# Interface mutations in a nanobody against an NTF2-related export protein

The target is an NTF2-related export protein from *Tieghemiomyces parasiticus*.

Target sequence: MANVPPLAAVAERDARAFVDLYYQTADTDPAALHRFYTDTSLIVANGHGYQGFAQYYTQALQPLATSSHEVQGFDAQPLAAWNAPLPASAPCNVLVQVSGVVQYGSTVESRPFTHSFLLTPNPTTPGTLYISNASFRLV

Starting nanobody, numbered sequentially like the target: QVQLVESGGGLVRTGGSLRLSCAASGSGSNFLWFKWYRQAPGLQREWIATILSNALIFYASSVEGRFTGSRENEETVYLYLNNLEPEDTAVYYCEVYDGNSRRHYWGQGTQVTVSS

This is the structural model for those sequences.
């Protein structure tokens, strides 16, 4: 066995769980998405920037009709330096990239979207991650 | 069919600690996340924590810093309750999401009682 850290395998299962939880929350209770963010998180949605989830929610999410997301693919990438020695279980920044389609309200038309998340060590809960940056784009 | 069992509740003095366990089982399951909730008599059920992995744990502000979650393996999570106060008295419930069936399952709950 090579000493390659198992970051990719851990990140993939964790990323699937994160992606499923995120859009299940977005589709059923978008206000609860605050649980993933801090007040310092930086969010861009369709070219508009927001600092903190409260601003993002009130200005971008709350006005939308109920969403229904269908994730068609995602990838997760640890952002540790490729050549740096890290313990296999050490937390690191994780980039999650999602693509899929979304419907709003009763319309039958699906819109393609892309969504990127940067998961970063949470300074107040050691060993855990939060969304420090996110970018959402309807295509 | 998924089965989910909470344990570890009990009676403890103010300032004490407890460890709650939640064990899920089911052939062909893929348990993606666990959630902890609590419900005191006469109150609405309160979300406490969501555990995806040891790196992906989210806490309610009411318990952050005092409660710590962990995931031992695919089927088992813990919730460590520290510095308990009488206001933490409740039935604590675990919920699991199975990615294969795309269903949520609940346990029967475990009673935590904090005496002054």
């Amino acid at each position: 066995m090579a000493n390659v850290p198992p970051l990719a395998a851990v990140a993939e299962r964790d990323a699937r769980a994160f992606v499923d939880l995120y859009y299940q929350t977005a589709d059923t209770d978008p206000a609860a998405l605050h649980r993933f963010y801090t007040d310092t998180s930086l969010i861009v949605a369709n070219g508009h920037g927001y600092q903190g989830f409260a601003q993002y929610y009130t200005q971008a999410l709350q006005p939308l009709a109920t969403s229904s997301h269908e994730v068609q693919g995602f990838d997760a990438q640890p952002l540790a330096a490729w050549n740096a020695p890290l313990p296999a279980s050490a937390p690191c920044n994780v980039l999650v990239q999602v693509s899929g389609v979304v419907q709003y309200g009763s319309t039958v038309e699906s819109r393609p979207f892309t969504h990127s998340f940067l998961l970063t060590p949470n300074p107040t809960t050691p060993g855990t991650l939060y969304i420090s940056n996110a970018s959402f784009r309807l295509v | 069919q998924v089965q989910l069992v909470e344990s570890g509740g009990g009676l403890v003095r103010t300032g004490g600690s407890l460890r709650l366990s939640c064990a899920a089982s089911g052939s062909g399951s893929n348990f993606l996340w666990f959630k902890w909730y609590r419900q005191a008599p006469g109150l609405q059920r309160e979300w406490i924590a969501t555990i995806l992995s040891n790196a992906l744990i989210f806490y309610a502000s009411s318990v952050e810093g005092r409660f710590t979650g962990s995931r031992e393996n695919e089927e088992t999570v813990y919730l460590y309750l520290n510095n308990l106060e009488p206001e933490d008295t409740a039935v604590y419930y675990c919920e699991v999401y199975d990615g294969n069936s795309r269903r949520h399952y609940w346990g029967q709950g475990t009673q935590v009682t904090v005496s002054s």

All structures and outcomes here are computed predictions, and no binding has been measured.

## 1. W33->L and F58->L

Binding to the target after W33->L and F58->L: predicted to fall sharply. In the starting nanobody, W33 of CDR1 lies against the target's helical residues D20, L21 and Q24, while F58 of CDR2 meets its F36. The variant has no reliable placement, perhaps because leucine, though hydrophobic, lacks the broad face of a ring. The starting design remains the reference.

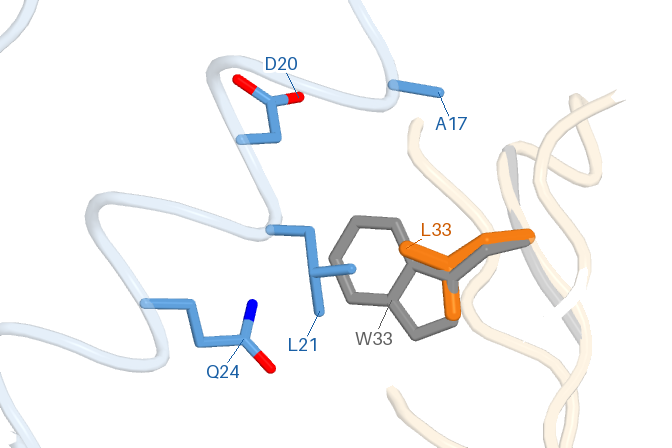
W33->L on the reference pose near target A17, D20, L21 and Q24, with the old side chain gray, the new one orange and target residues blue. Each close-up shows one of several predicted models, with close polar atoms joined by dashes; the text counts only contacts that most of the models share.

## 2. A55->L and F58->V

The thing to know about A55->L with F58->V is that the pair greatly weakens the predicted interaction. The nanobody's A55, in CDR2, touches target L129 and shares a backbone hydrogen bond with it. Leucine may crowd that pairing, or valine may fall short of target F36, but no dependable pose emerges to settle the matter. Neither mutation is kept.

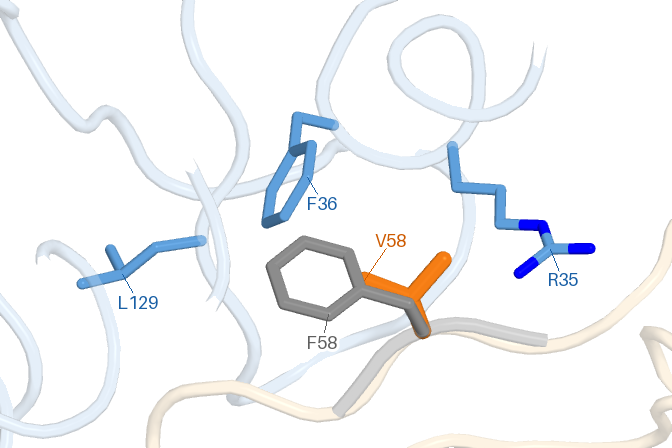
F58->V on the reference pose, with target R35, F36 and L129.

## 3. W33->F and F58->Y

In the computational screen, W33->F with F58->Y is predicted to strengthen binding. F33 retains only target L21 of tryptophan's three partners, while Y58 touches target R35 as well as F36. The nanobody's Y97 gains contact with target D20, although its I57 and Y59 leave target T128 and T125. Both mutated positions stay aromatic, which plausibly preserves their fit against the helices. This variant becomes the reference.

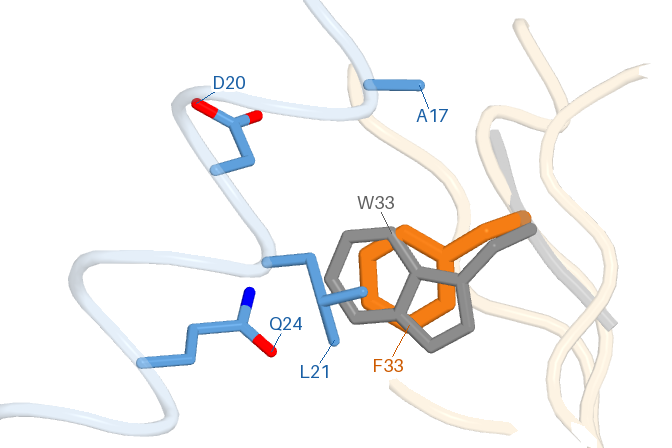
W33->F beside target A17, D20, L21 and Q24.

## 4. L52->D and A55->I

Binding after L52->D and A55->I: much reduced in the model. L52 of CDR2 rests on a nonpolar patch formed by target A17, F18 and L21, where burying a carboxylate would probably be costly. Isoleucine also adds bulk at the backbone pairing with target L129. The variant cannot be placed with confidence, and the reference stands.

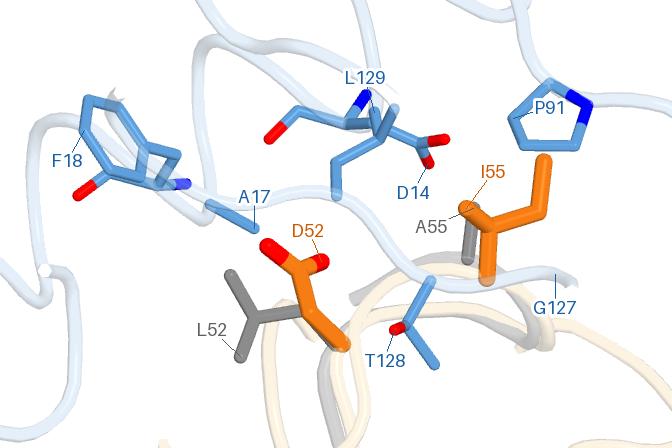
L52->D and A55->I on the reference pose, with target D14, A17, F18, P91 and L129.

## 5. N54->P and A55->S

The combination of N54->P and A55->S greatly weakens the predicted interaction. N54 of CDR2 only grazes target G127 and T128, so there is little contact to lose. Proline might, however, distort the turn that presents the nanobody's residue 55 to target L129, and serine offers that leucine a more polar neighbour. No convincing pose is found, and both mutations are dropped.

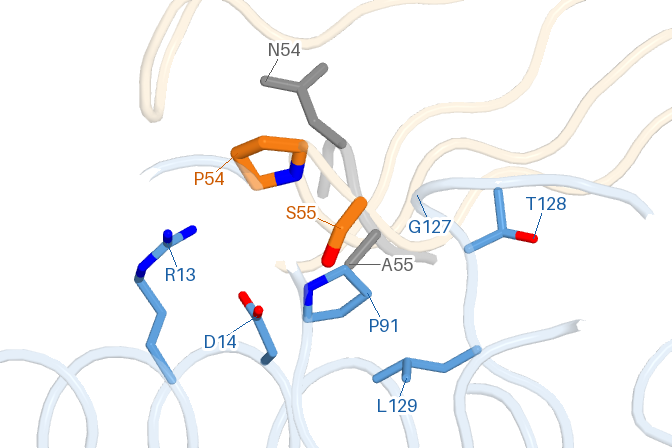
N54->P and A55->S on the reference pose, near target G127, T128 and L129.

## 6. Y58->G and Y97->R

The screen predicts that Y58->G with Y97->R weakens binding severely. In the reference, Y58 covers target R35 and F36, while Y97 of CDR3 lies against target D20 and Q24 and hydrogen bonds to the latter. Arginine could in principle pair with that aspartate, but the complex becomes uncertain, possibly because two rings are lost at once. The reference is unchanged.

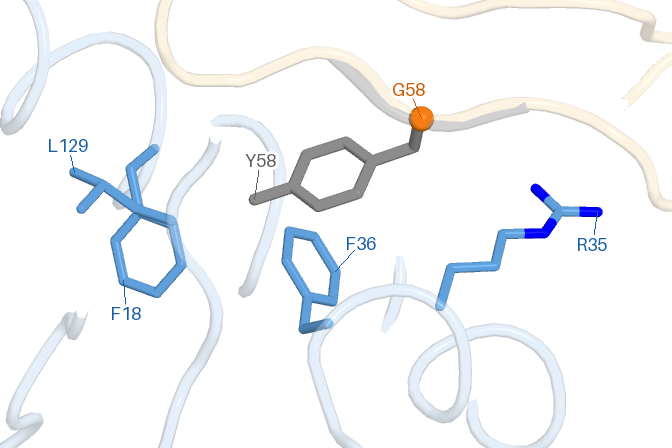
Y58->G on the reference pose, with target F18, R35, F36 and L129.

## 7. L32->A and L56->F

Predicted binding after L32->A and L56->F: greatly reduced. In CDR1, L32 spans target R16, A17 and D20, whereas alanine reaches only A17. In CDR2, F56 gives up target D14, keeps L129, and adds F18, L119 and a backbone hydrogen bond to G127. Meanwhile the nanobody's L52 loses target L21, and its A55 no longer packs against L129. The ring may gain its contacts at its neighbours' expense, or the shortened residue 32 may be responsible. The variant is set aside.

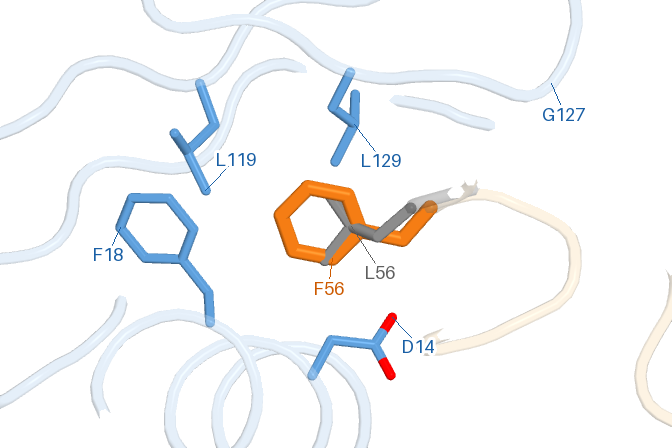
L56->F among target D14, F18, L119, G127 and L129.

## 8. A55->V and I57->K

The point to note about A55->V with I57->K is that the pair strengthens the predicted interaction. V55 preserves the packing and backbone hydrogen bond with target L129 and also reaches target P91. K57, also in CDR2, lies against target T128, where isoleucine has no consistent partner, and the nanobody's G99 gains a backbone hydrogen bond to target R16.

Valine may fill a small nonpolar space, although lysine could equally account for the gain. The variants with leucine or isoleucine at 55 carry other mutations, so they establish no size limit. Both changes enter the reference.

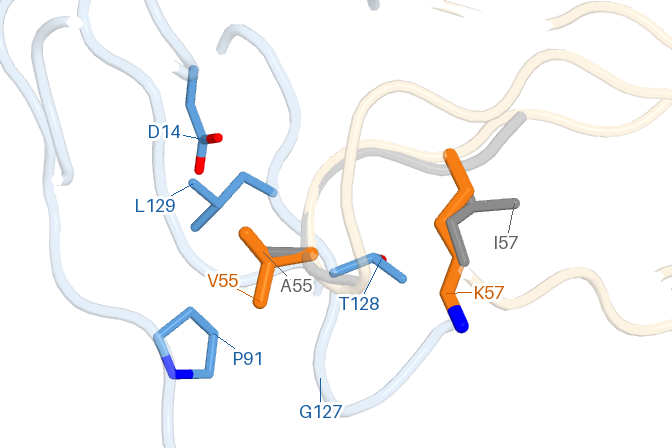
A55->V and I57->K with target P91, G127, T128 and L129.

## 9. F33->N and K57->T

In the screen, F33->N with K57->T is predicted to weaken binding greatly. Asparagine puts a small polar amide where the nanobody's ring meets target L21, and threonine may be too short to reproduce lysine's contact with target T128. Either could explain the lack of a credible pose. Neither is carried forward.

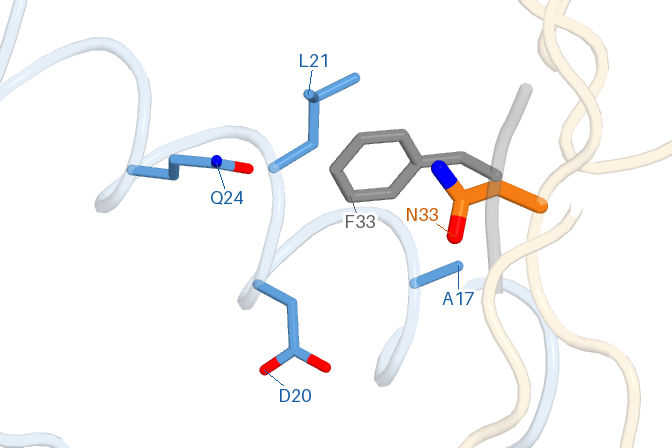
F33->N beside target A17, D20, L21 and Q24.

## 10. L52->I and N54->E

Binding after L52->I and N54->E: improved, according to the model. I52 stays on target A17 and F18 but exchanges L21 for D14, and the nanobody's L32 loses target D20. E54, like the asparagine it replaces, merely skims the target loop at G127. Isoleucine keeps a hydrocarbon on the nonpolar patch, and its branching may fit better, but the contacts do not clearly explain the gain. This variant is the new reference.

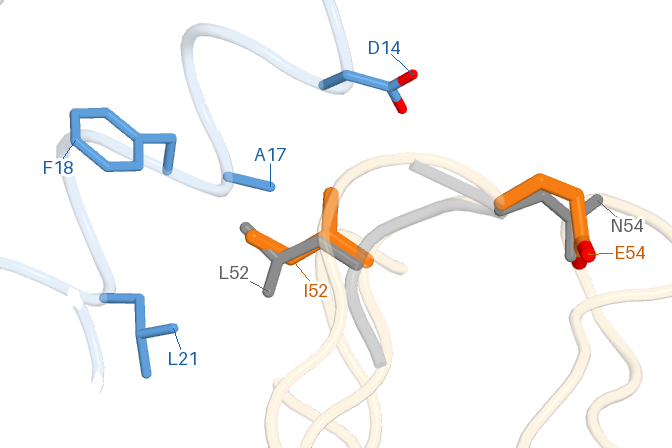
L52->I and N54->E, with target D14, A17, F18 and L21.

## 11. F33->T and Y97->L

Together, F33->T and Y97->L greatly weaken the predicted interaction. The reference sets two rings along one target helix, with F33 against its A17 and L21 and Y97 against its D20 and Q24. The smaller replacements probably leave that surface poorly covered, and no trustworthy pose results. The reference is retained.

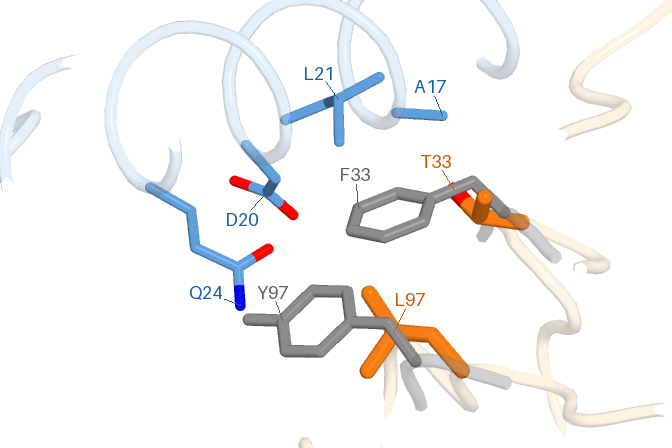
F33->T and Y97->L with target A17, D20, L21 and Q24.

## 12. F33->T and L56->D

The screen predicts much weaker binding for F33->T with L56->D. The nanobody adopts a different pose, in which T33 hydrogen bonds to target D29 and D56 touches target H34. Their former partners, target A17 and L21 for F33 and L129 for L56, are all nonpolar. The new contacts therefore probably reflect the loss of hydrophobic anchoring at the original site. Both mutations are discarded.

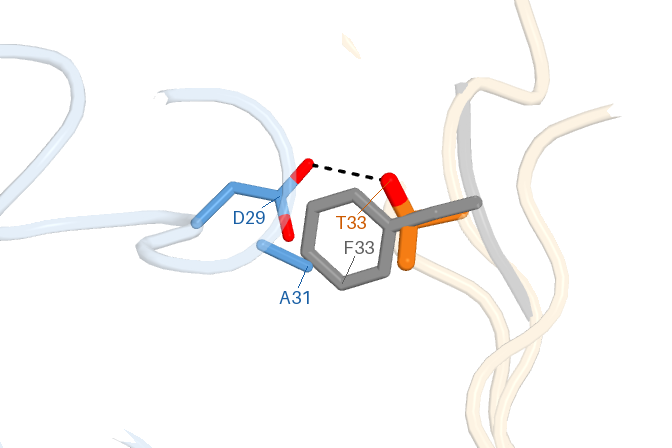
F33->T near target D29 and A31, with the reference laid onto the variant's pose.

## 13. L32->I and S53->L

Binding after L32->I and S53->L: predicted to drop steeply. The nanobody's L32 contacts target R16 and A17, while S53 of CDR2 only brushes target D14. Isoleucine's branch near the backbone may fit the helix poorly, or leucine may crowd the aspartate, but the pose is too uncertain to tell. The reference stays in place.

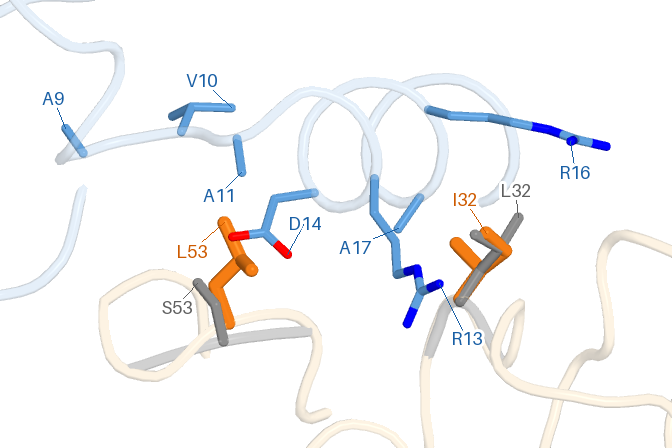
L32->I and S53->L on the reference pose, near target R13, D14, R16 and A17.

## 14. N30->Y and S53->R

The main finding for N30->Y with S53->R is a much weaker predicted interaction, even though both positions gain contacts. Y30 of CDR1 lies against target R13 and R16, which asparagine hardly reaches. R53 forms a salt bridge with target D14 but also approaches the positively charged target R13. Elsewhere, the nanobody's V55 gains target G127, its I52 loses D14, and its R71 moves away from R13. Repulsion or displaced packing may outweigh the salt bridge, though the contacts leave the size of the loss unexplained. The variant is not adopted.

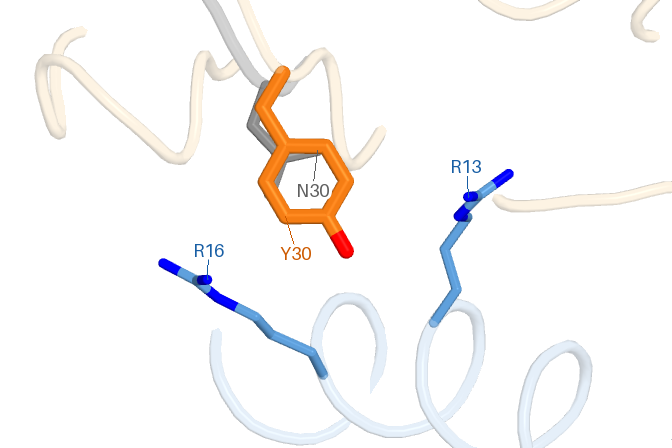
N30->Y beside target R13 and R16.

## 15. I52->T and Y58->G

In the screen, I52->T with Y58->G is predicted to weaken binding substantially. Threonine keeps isoleucine's branching but brings a hydroxyl toward target A17 and F18, while glycine removes the ring that meets target F36. Eroding two hydrophobic contacts plausibly explains why no firm pose appears. The reference is kept.

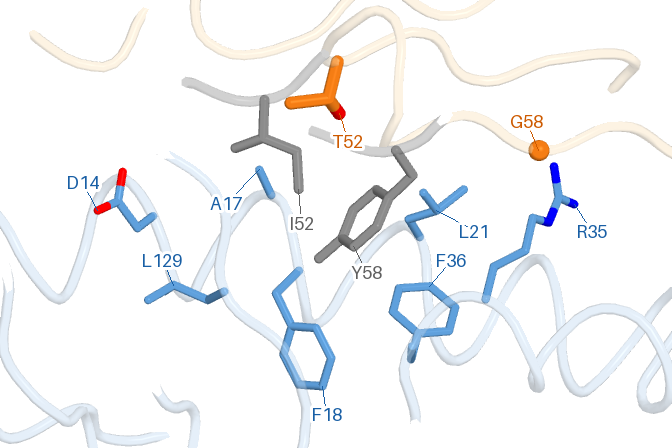
I52->T and Y58->G with target D14, A17, F18, R35 and F36.

## 16. N30->D and L32->E

Predicted binding after N30->D and L32->E: sharply reduced. Acidic side chains might seem to suit the nearby target R13 and R16, yet the variant has no well-defined placement. The nanobody's L32 also contacts target A17, and glutamate may be a poor substitute there, especially with target D20 close by. Neither mutation is retained.

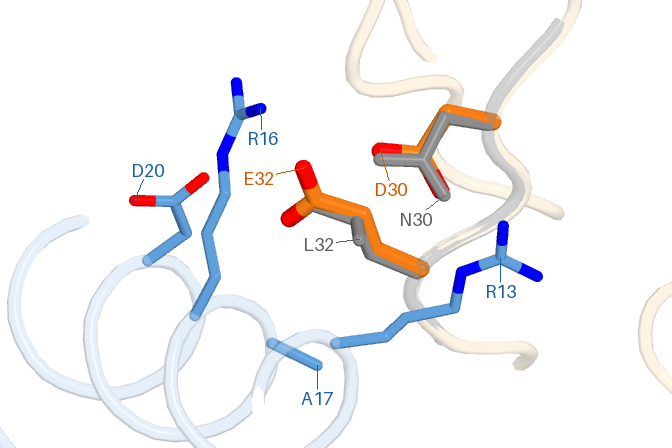
N30->D and L32->E on the reference pose, with target R13, R16, A17 and D20.

## What the predictions favor

Variant 10 is the best design, with a confidently modelled interface and far better predicted binding than the start. It carries W33->F, L52->I, N54->E, A55->V, I57->K and F58->Y.

Final sequence: QVQLVESGGGLVRTGGSLRLSCAASGSGSNFLFFKWYRQAPGLQREWIATIISEVLKYYASSVEGRFTGSRENEETVYLYLNNLEPEDTAVYYCEVYDGNSRRHYWGQGTQVTVSS

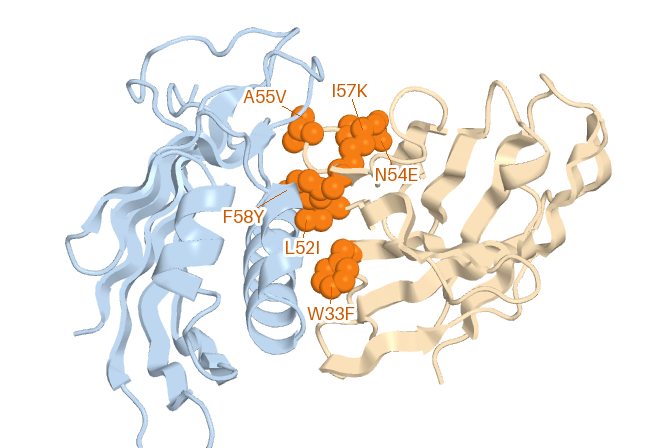
The final complex, with the target pale blue, the nanobody pale orange and side chains that differ from the start as orange spheres.

Because every variant changes two residues, individual preferences remain inferences. The predictions favor a hydrophobic core, with aromatic rings at nanobody positions 33, 58 and 97 facing target L21, F36 and D20/Q24 respectively. They favor leucine at 32 and isoleucine or leucine at 52 over the target's A17 and its neighbours. At target L129, they favor leucine at 56 and a compact nonpolar residue at 55 that keeps the backbone hydrogen bond, with lysine at 57 beside target T128.

Polar contacts border this core: the nanobody's E74 forms a salt bridge with target R13, and its G99 and H104 hydrogen bond to target R16 and Q24. Position 54 accepts glutamate. The modelled results argue against removing the rings, placing polar or charged groups on the nonpolar patches, or adding bulk at 53, even when a mutation creates new contacts.